Reshaping a minibinder for L-threonylcarbamoyladenylate synthase

The target was L-threonylcarbamoyladenylate synthase from Cyanobacteriota: MPALAVRPDRSADIFTLKQRSPDKPLILMAASWEEFLPFLDIAHPDLAIWQQTAQKYFAGAVTLVLPASDRGCILNQGFTTLGVRIPDSKTAIAILQQTGAMLTTSANKSNEPPLRKMIEINNSFPSVMTLGDGIDITERSGSGLPSTVVEWTKDGWLVRRQGAVSFYSVKH

The starting design was a 64-residue minibinder: MSDELFQRIVDIAVEAARNGKAVVIFLDLIDSLVQKAYEDDDEETEKLLDEAEEKLKKFLEANQ

Predicted starting complex, target first:
């Protein structure tokens, strides 16, 4: 699925793009775990568990929702958690290695179906840089499943969304 | 050649992002597009990239 990405210091642009506050936490994507740390609650006693889980599942179609630092809360509109992911796309990684971490949201308006063609994205989001208008983004292979989303809670990991990647708890 | 097309896609996104523009990331589609460039006529892929580069120029000239 396509995602809109902005630099973290441009997080307010997401409100402009989506024309209202998102109803879901945003996802920070980066090429390395270390790039998430300024946005996470690194004083948390379970930090080592989060890092171990990231080592197991990143890069991949898994999003970890973790307690945020003050900076992470600002990115995520005051939510106390932040989604983080290292994608396994070669192209996304090459971009992120040069840009640094990017704050992402879905490429649709709230409560609307995903857009099917690049020209529709260009019309709905004229300020966003895309590829040429002739590309039909509904043409793709793969499972079609979204990323698996797991959240760290007081009771450990909670699967919020089961996607293509099977998740099971990291023990120890 | 295919490395050149891959790098052009990456450069477009990186330059737009560095200039404060939002970019679209197609986590699976971009990789599939690169693979199709290996298998299909490079001329069509080059036209798409030319269009994207021209769009980037227009965005940067518009002071955003």
């Amino acid at each position: 699925m396509p995602a809109l990405a902005v630099r973290p210091d441009r997080s307010a642009d997401i409100f402009t793009l989506k024309q209202r506050s998102p109803d879901k936490p945003l996802i920070l994507m980066a090429a390395s775990w270390e790039e998430f740390l300024p946005f996470l609650d690194i004083a948390h006693p379970d930090l080592a568990i989060w890092q171990q889980t990231a080592q197991k599942y990143f890069a991949g179609a898994v999003t970890l929702v973790l307690p945020a630092s003050d900076r992470g809360c600002i990115l995520n509109q005051g939510f106390t958690t932040l989604g983080v992911r290292i994608p396994d796309s070669k192209t996304a990684i090459a971009i992120l290695q040069q840009t640094g971490a990017m704050l992402t949201t879905s490429a649709n308006k709230s409560n609307e179906p995903p857009l099917r063609k690049m020209i529709e994205i260009n019309n709905s989001f004229p300020s966003v840089m895309t590829l040429g208008d002739g590309i039909d983004i509904t043409e793709r292979s793969g499972s079609g499943l979204p990323s698996t989303v797991v959240e760290w809670t007081k009771d450990g990991w909670l699967v919020r969304r089961q996607g293509a990647v099977s998740f099971y708890s990291v023990k120890h | 050649m295919s490395d050149e097309l891959f790098q052009r896609i990456v450069d477009i996104a990186v330059e737009a992002a560095r200039n404060g523009k939002a970019v679209v990331i197609f986590l699976d589609l971009i990789d599939s597009l690169v693979q199709k460039a290996y298998e299909d006529d490079d001329e069509e892929t080059e036209k798409l990239l030319d269009e994207a580069e021209e769009k980037l120029k227009k965005f940067l000239e518009a002071n955003q």

The binder had three helices and a short strand. The strand and the loop before it made backbone hydrogen bonds to target Ala3, Ala5 and Met129. The first helix lay against target Thr91, Ala94 and Ile95, the second reached target Ser89 and Ile137, and the third covered target Met129, Leu131 and Ile135.

All structures and outcomes here were computed, so they are plausible predictions that no measurement has verified. Each variant was built on the best design so far, called the template.

As for Leu33→Trp + Ala52→Leu, the binder ended up with about the same predicted binding. Trp33 in the second helix rested on target Ile135, which leucine had only grazed, while Leu52 in the third added target Met129 to alanine's contact with Leu131. The extra hydrophobic contact brought no clear benefit, and neither swap was kept.

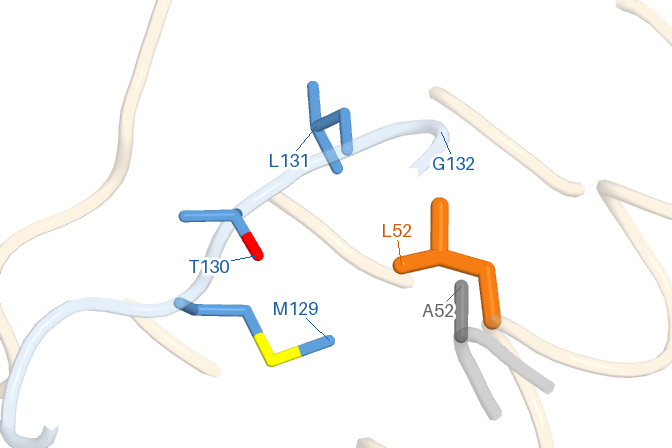
Ala52→Leu, with the old side chain in gray, the new one in orange, and target Met129, Thr130, Leu131 and Gly132 in blue. The close-ups each come from a single predicted structure, whose polar contacts are dashed; the discussion ignores those that don't recur across predictions.

With Ala22→Pro, predicted binding held steady. This loop residue kept its contact with target Val128 and its backbone bond to Met129, and the proline ring also reached target Val6 and Leu17. The starting design remained the template.

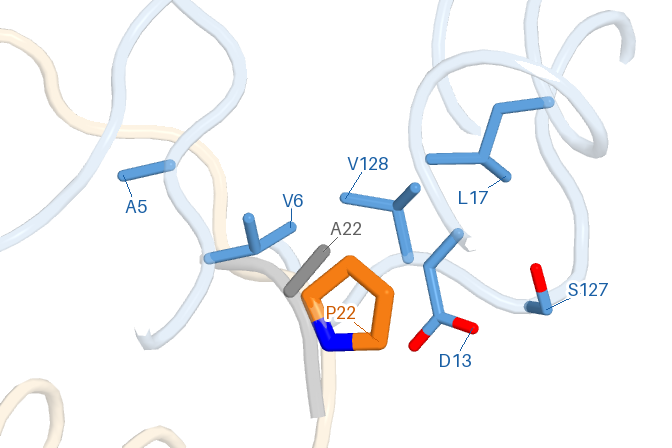
Ala22→Pro near target Val6, Leu17 and Val128.

Leu27→Glu + Lys55→Thr seemed to hurt predicted binding. Leu27, at the start of the second helix, had touched target Met29, and Lys55 in the third had hydrogen-bonded to target Asn122 and Thr130. The variant could not be placed reliably on the target, leaving the role of each swap unknown.

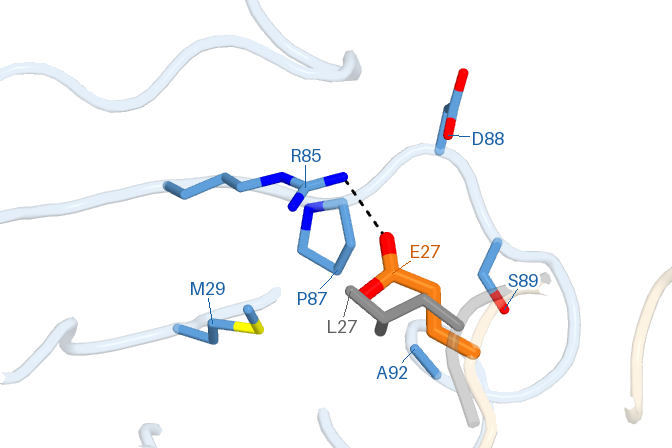
Leu27→Glu near target Met29, Arg85 and Ser89.

Under Val10→Phe + Leu56→Phe, predicted affinity moved sharply downward. Val10 in the first helix had fitted against target Ala94 and Ile95, and Leu56 in the third against target Met129. One or both rings may have been too bulky, though no dependable bound structure emerged to show it.

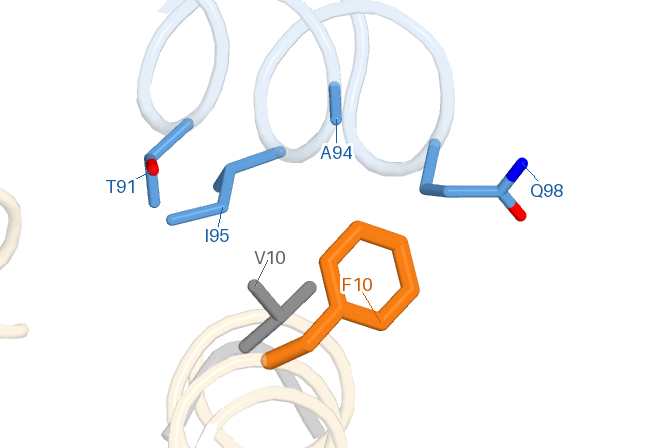
Val10→Phe beside target Thr91, Ala94, Ile95 and Gln98.

Given Ile30→Glu + Lys36→Leu, the binder was predicted to fall far short of the template, and its position became uncertain. Both sites lay in the second helix, where Ile30 had touched target Thr91 and Lys36 had no consistent partner. Burying a charge at position 30 could have been costly, but that swap was not tested alone.

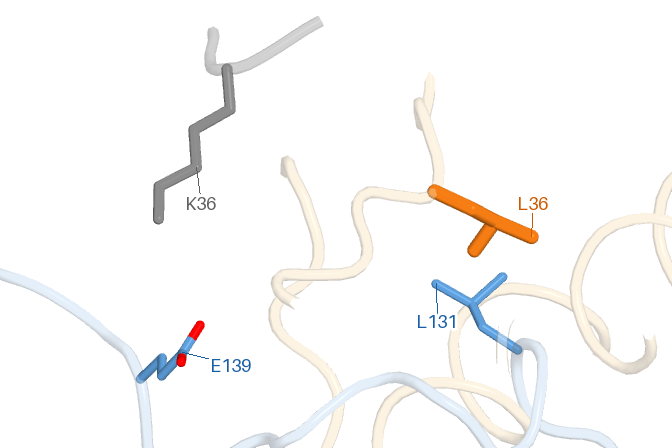
Lys36→Leu, with the variant overlaid on the earlier design's pose and target Leu131 and Glu139 drawn.

As for Ala22→Pro + Ala52→Gln, the binder ended up with better predicted binding, and this became the template. Pro22 again reached target Val6 and Leu17. Where Ala52 had met only target Leu131, Gln52 lay along Met129, Thr130 and Leu131 and hydrogen-bonded to the Thr130 backbone. Binder Lys55 lost its bond to target Asn122. Since proline alone had been neutral, glutamine probably made the difference, by itself or together with proline. Its amide offered a hydrogen bond that the earlier leucine could not.

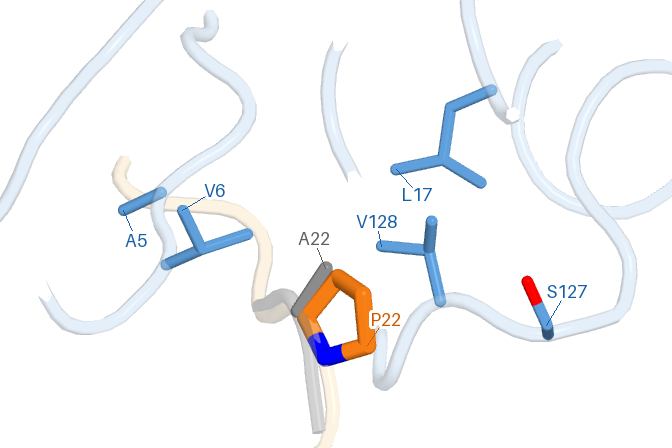
Ala22→Pro among target Ala5, Val6, Leu17 and Val128.

With Pro22→Ile + Leu33→Gln, modelled binding stayed about level. Ile22 added target Leu4, Asp13 and Ile14 to proline's contacts, while Gln33 traded leucine's packing against target Ile135 for a hydrogen bond to the Arg140 backbone. Binder Ile30 lost touch with target Thr91. Gains and losses may have cancelled, and the template stood.

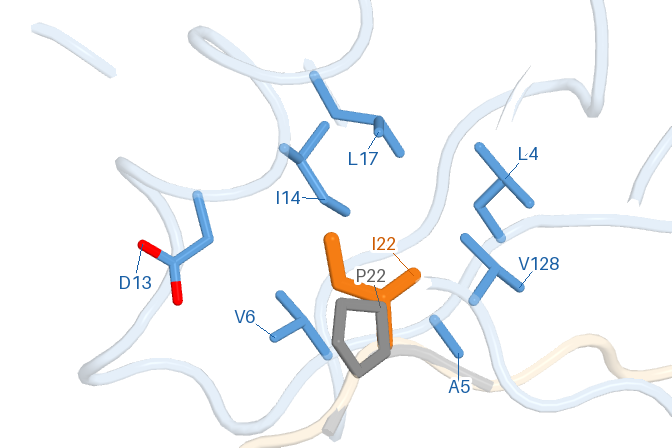
Pro22→Ile among target Leu4, Val6, Asp13, Ile14 and Leu17.

Phe6→Met + Asp28→His appeared to weaken binding in the prediction. In the first helix, Met6 kept phenylalanine's contacts with target Lys90 and Thr91 but missed Ala94. In the second, Asp28 had bonded to the backbone of target Met1 and lain against Arg140, whereas His28 only brushed target Asp88. Either loss could explain the decline.

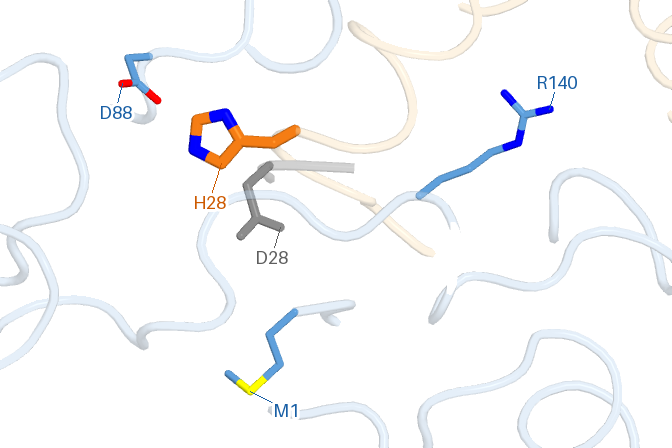
Asp28→His with target Met1, Asp88 and Arg140.

Under Phe26→Gln + Leu27→Asp, computed affinity hardly moved. On the strand, Gln26 held on to target Pro2 and Met118 but gave up Ile121 and Ile137. Asp27 formed a salt bridge with target Arg85, where leucine had made only glancing contacts in this template. The new charge pair may have offset the lost packing, and neither swap was carried forward.

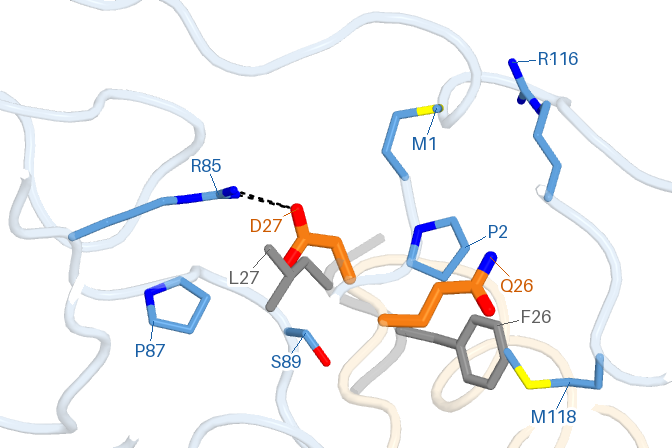
Phe26→Gln + Leu27→Asp near target Pro2, Arg85, Ser89 and Met118.

Carrying Leu56→Pro, the binder was predicted to underperform the template by a wide margin. Leu56 had rested on target Met129, and the variant had no trustworthy placement. Proline lacks the backbone hydrogen needed for helical bonding, so it probably disrupted the third helix.

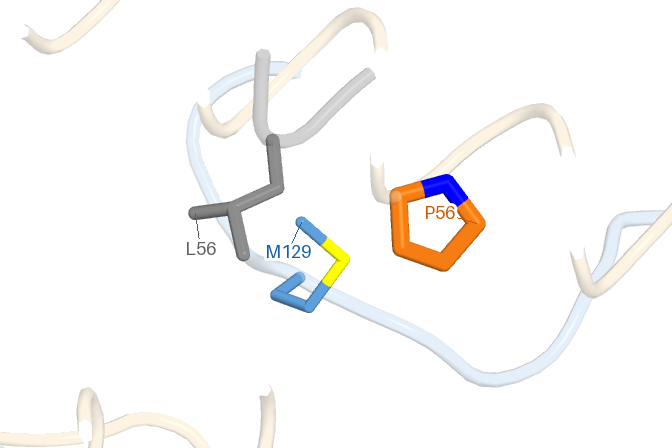
Leu56→Pro beside target Met129, with the variant overlaid on the earlier design's pose.

As for Phe6→Trp + Phe26→Asp, the binder came out with stronger predicted binding, and both swaps entered the template. Trp6 kept a ring against target Ala94 and added a hydrogen bond to Thr91, which phenylalanine's side chain cannot make. Asp26 left the hydrophobic patch of target Met118, Ile121 and Ile137, instead bonding to the Met1 backbone and forming a salt bridge with Arg140. Both new residues found suitable polar partners, so the credit could not be divided.

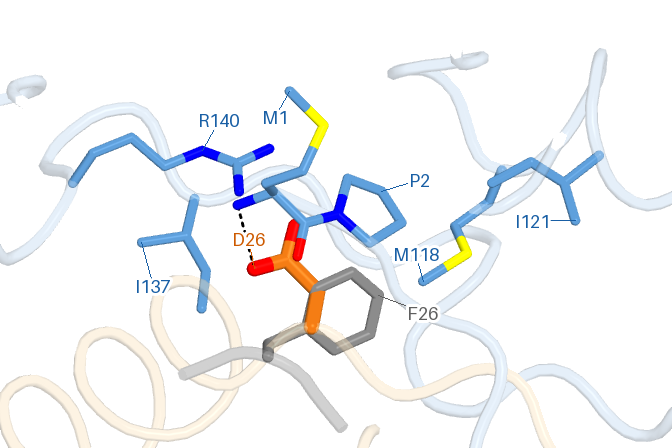
Phe26→Asp with target Met1, Pro2, Met118, Ile137 and Arg140.

With Asp26→Tyr, predicted binding weakened. Tyrosine recovered packing against target Met118 and Ile137 but lost the Met1 hydrogen bond and the Arg140 salt bridge. This single swap suggested that, in this template, those polar links were worth more than an aromatic ring. Asp26 stayed.

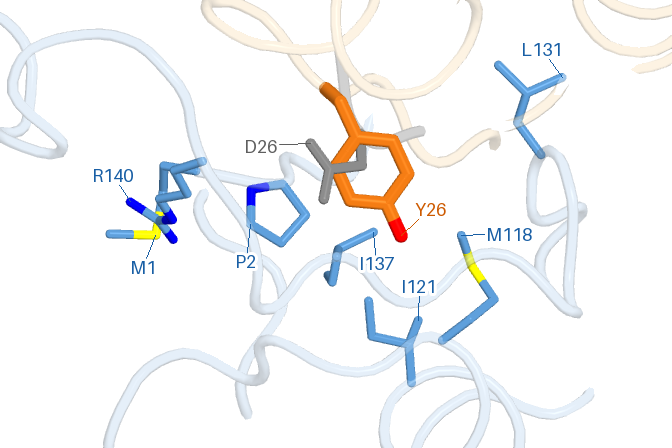
Asp26→Tyr with target Met1, Met118, Ile137 and Arg140.

Lys55→Gln seemed to help predicted binding and joined the template. Lysine had hydrogen-bonded to target Thr130 and formed a salt bridge with Asp133, yet glutamine scarcely reached Asp133, so the local contacts did not explain the gain. Elsewhere, binder Ile9 settled onto target Leu131, and binder Ile12 and Ala16 onto target Met129. The first helix may have found a better seat.

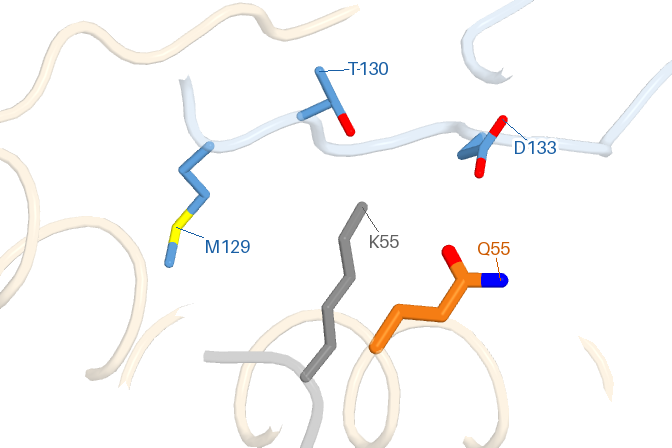
Lys55→Gln near target Met129, Thr130 and Asp133.

Under Leu29→Met + Leu33→Val, expected affinity dropped steeply. Leu29 in the second helix had nestled against target Gly132, Ile135, Ile137 and Arg140, a surface that methionine only skimmed. The shorter Val33 kept target Ile135 but lost Ile137. Binder Val24 and Asp26 also lost their backbone bonds to target Leu131, suggesting that the loosening had spread to the strand.

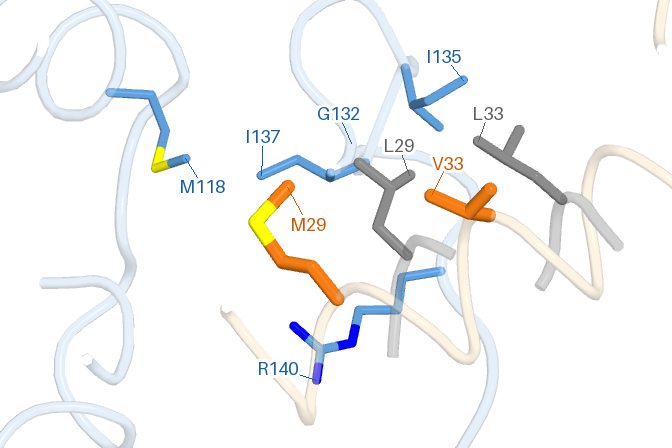
Leu29→Met + Leu33→Val beside target Gly132, Ile135, Ile137 and Arg140.

Given Leu29→Met + Leu48→Phe, the binder was predicted to do far worse than the template. Methionine retained most of leucine's partners but missed target Ile137. Phe48 in the third helix added target Gly132 and Gly134 to the existing Ile135 contact, while binder Ile9, Ile12 and Ala16 lost their packing. The methionine shared by these two variants was a reasonable suspect, though never isolated.

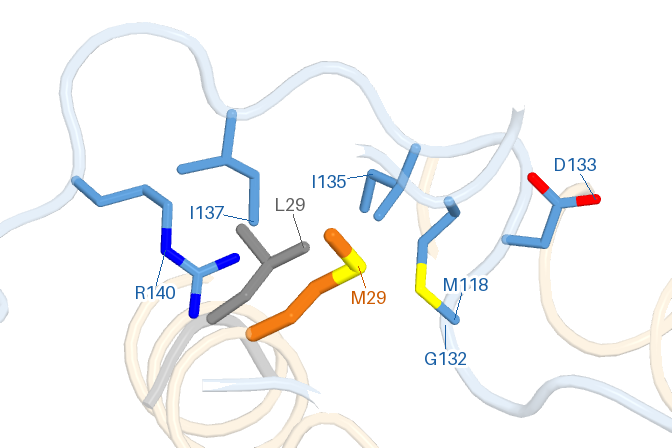
Leu29→Met beside target Gly132, Ile135, Ile137 and Arg140.

With Arg18→Tyr, modelled binding weakened greatly. At the end of the first helix, arginine had lain against target Gln98 and hydrogen-bonded to its backbone. Tyrosine kept the main-chain bond to target Arg7 but shifted its packing to Arg7 and Thr99. Binder Ile9, Ile12 and Ala16 again lost contacts, so arginine may have been anchoring the helix.

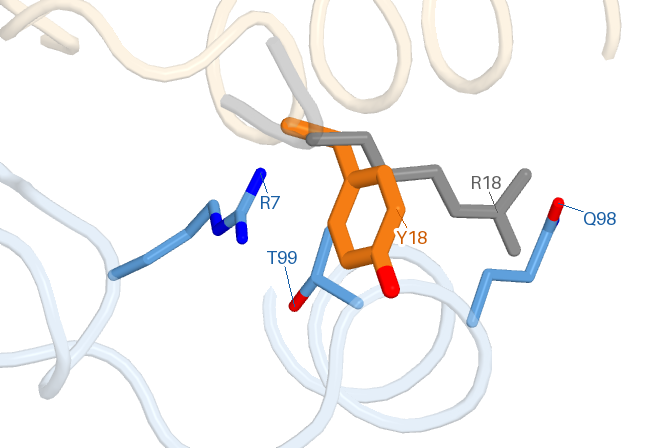
Arg18→Tyr near target Arg7, Gln98 and Thr99.

Val24→Ala appeared to hurt computed binding. The strand kept its backbone bonds to target Met129 and Leu131, but valine's contacts with target Leu4, Ala107, Met118, Ile121 and Val128 gave way to one with Thr130. Alanine was probably too small to fill this hydrophobic pocket.

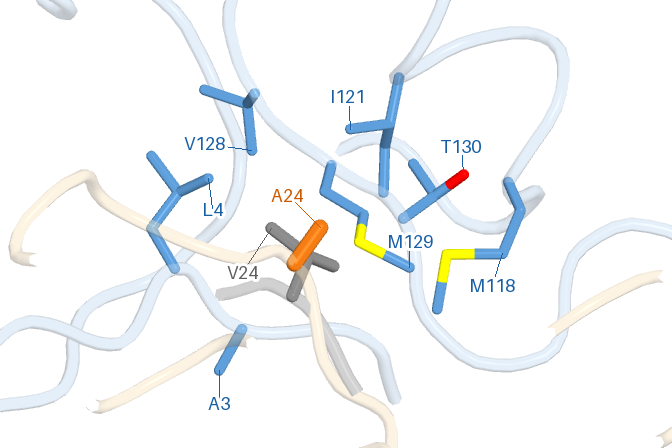
Val24→Ala among target Leu4, Met118, Ile121, Val128 and Thr130.

Under Ile12→Val, predicted affinity moved downward. The shorter side chain still reached target Met129 from the first helix, but the backbone bonds from binder Pro22 to target Met129 and from binder Asp26 to target Leu131 disappeared. Isoleucine's extra carbon may have helped hold the loop and strand in place.

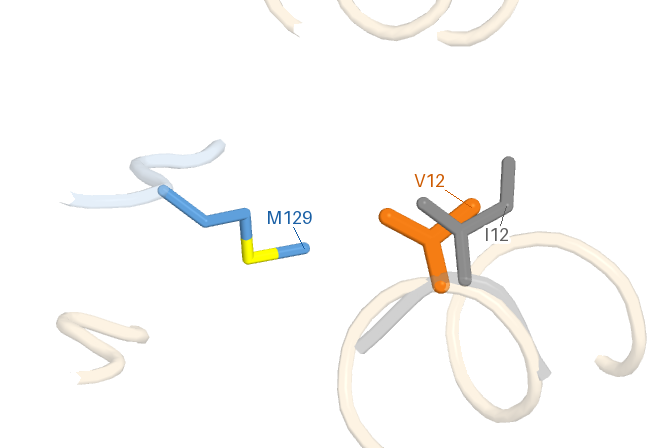
Ile12→Val beside target Met129.

The best design combined Phe6→Trp + Ala22→Pro + Phe26→Asp + Ala52→Gln + Lys55→Gln and was predicted to bind far better than the start: MSDELWQRIVDIAVEAARNGKPVVIDLDLIDSLVQKAYEDDDEETEKLLDEQEEQLKKFLEANQ

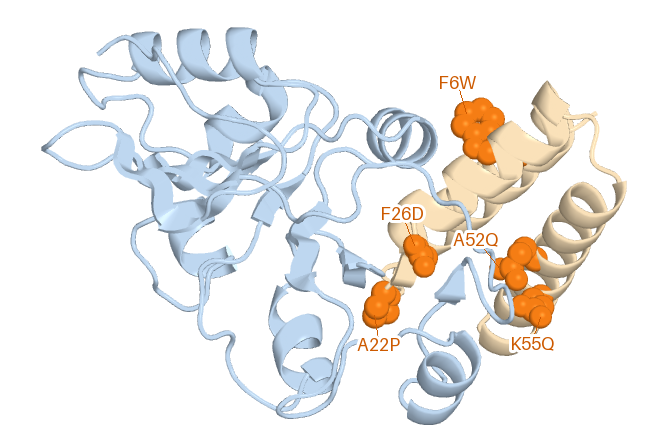
The whole final complex, with the target in pale blue, the binder in pale orange, and side chains that differ from the start as orange spheres.

Against this target, the predictions favor a binder whose residues 22 to 26 pair with the target backbone at Ala3, Ala5, Met129 and Leu131. Around that strand they favor branched hydrophobic side chains: Val24 in its pocket, Ile12 and Leu56 on target Met129, and, on the evidence of paired swaps, Val10 on target Ala94 and Ile95, and Leu29 and Leu33 on target Ile135 and Ile137. Binder position 22 tolerated alanine, proline or isoleucine.

The favored polar contacts run from binder Arg18 to the backbone of target Gln98, from binder Asp26 to target Arg116 and Arg140, and from binder Gln52 to the target backbone, at Gly132 and Asp133 in the best design. Binder Trp6 may contribute through target Thr91, and position 55 did better with neutral glutamine than with lysine.

The predictions argue against proline within the binder's third helix, smaller residues at 12 or 24, and tyrosine at 18 or 26. Less certainly, they discourage methionine at 29, a charge at 30, and aromatic bulk at 10 or 56. Extra contacts alone were a poor guide, so each swap is best judged by what happens across the whole interface.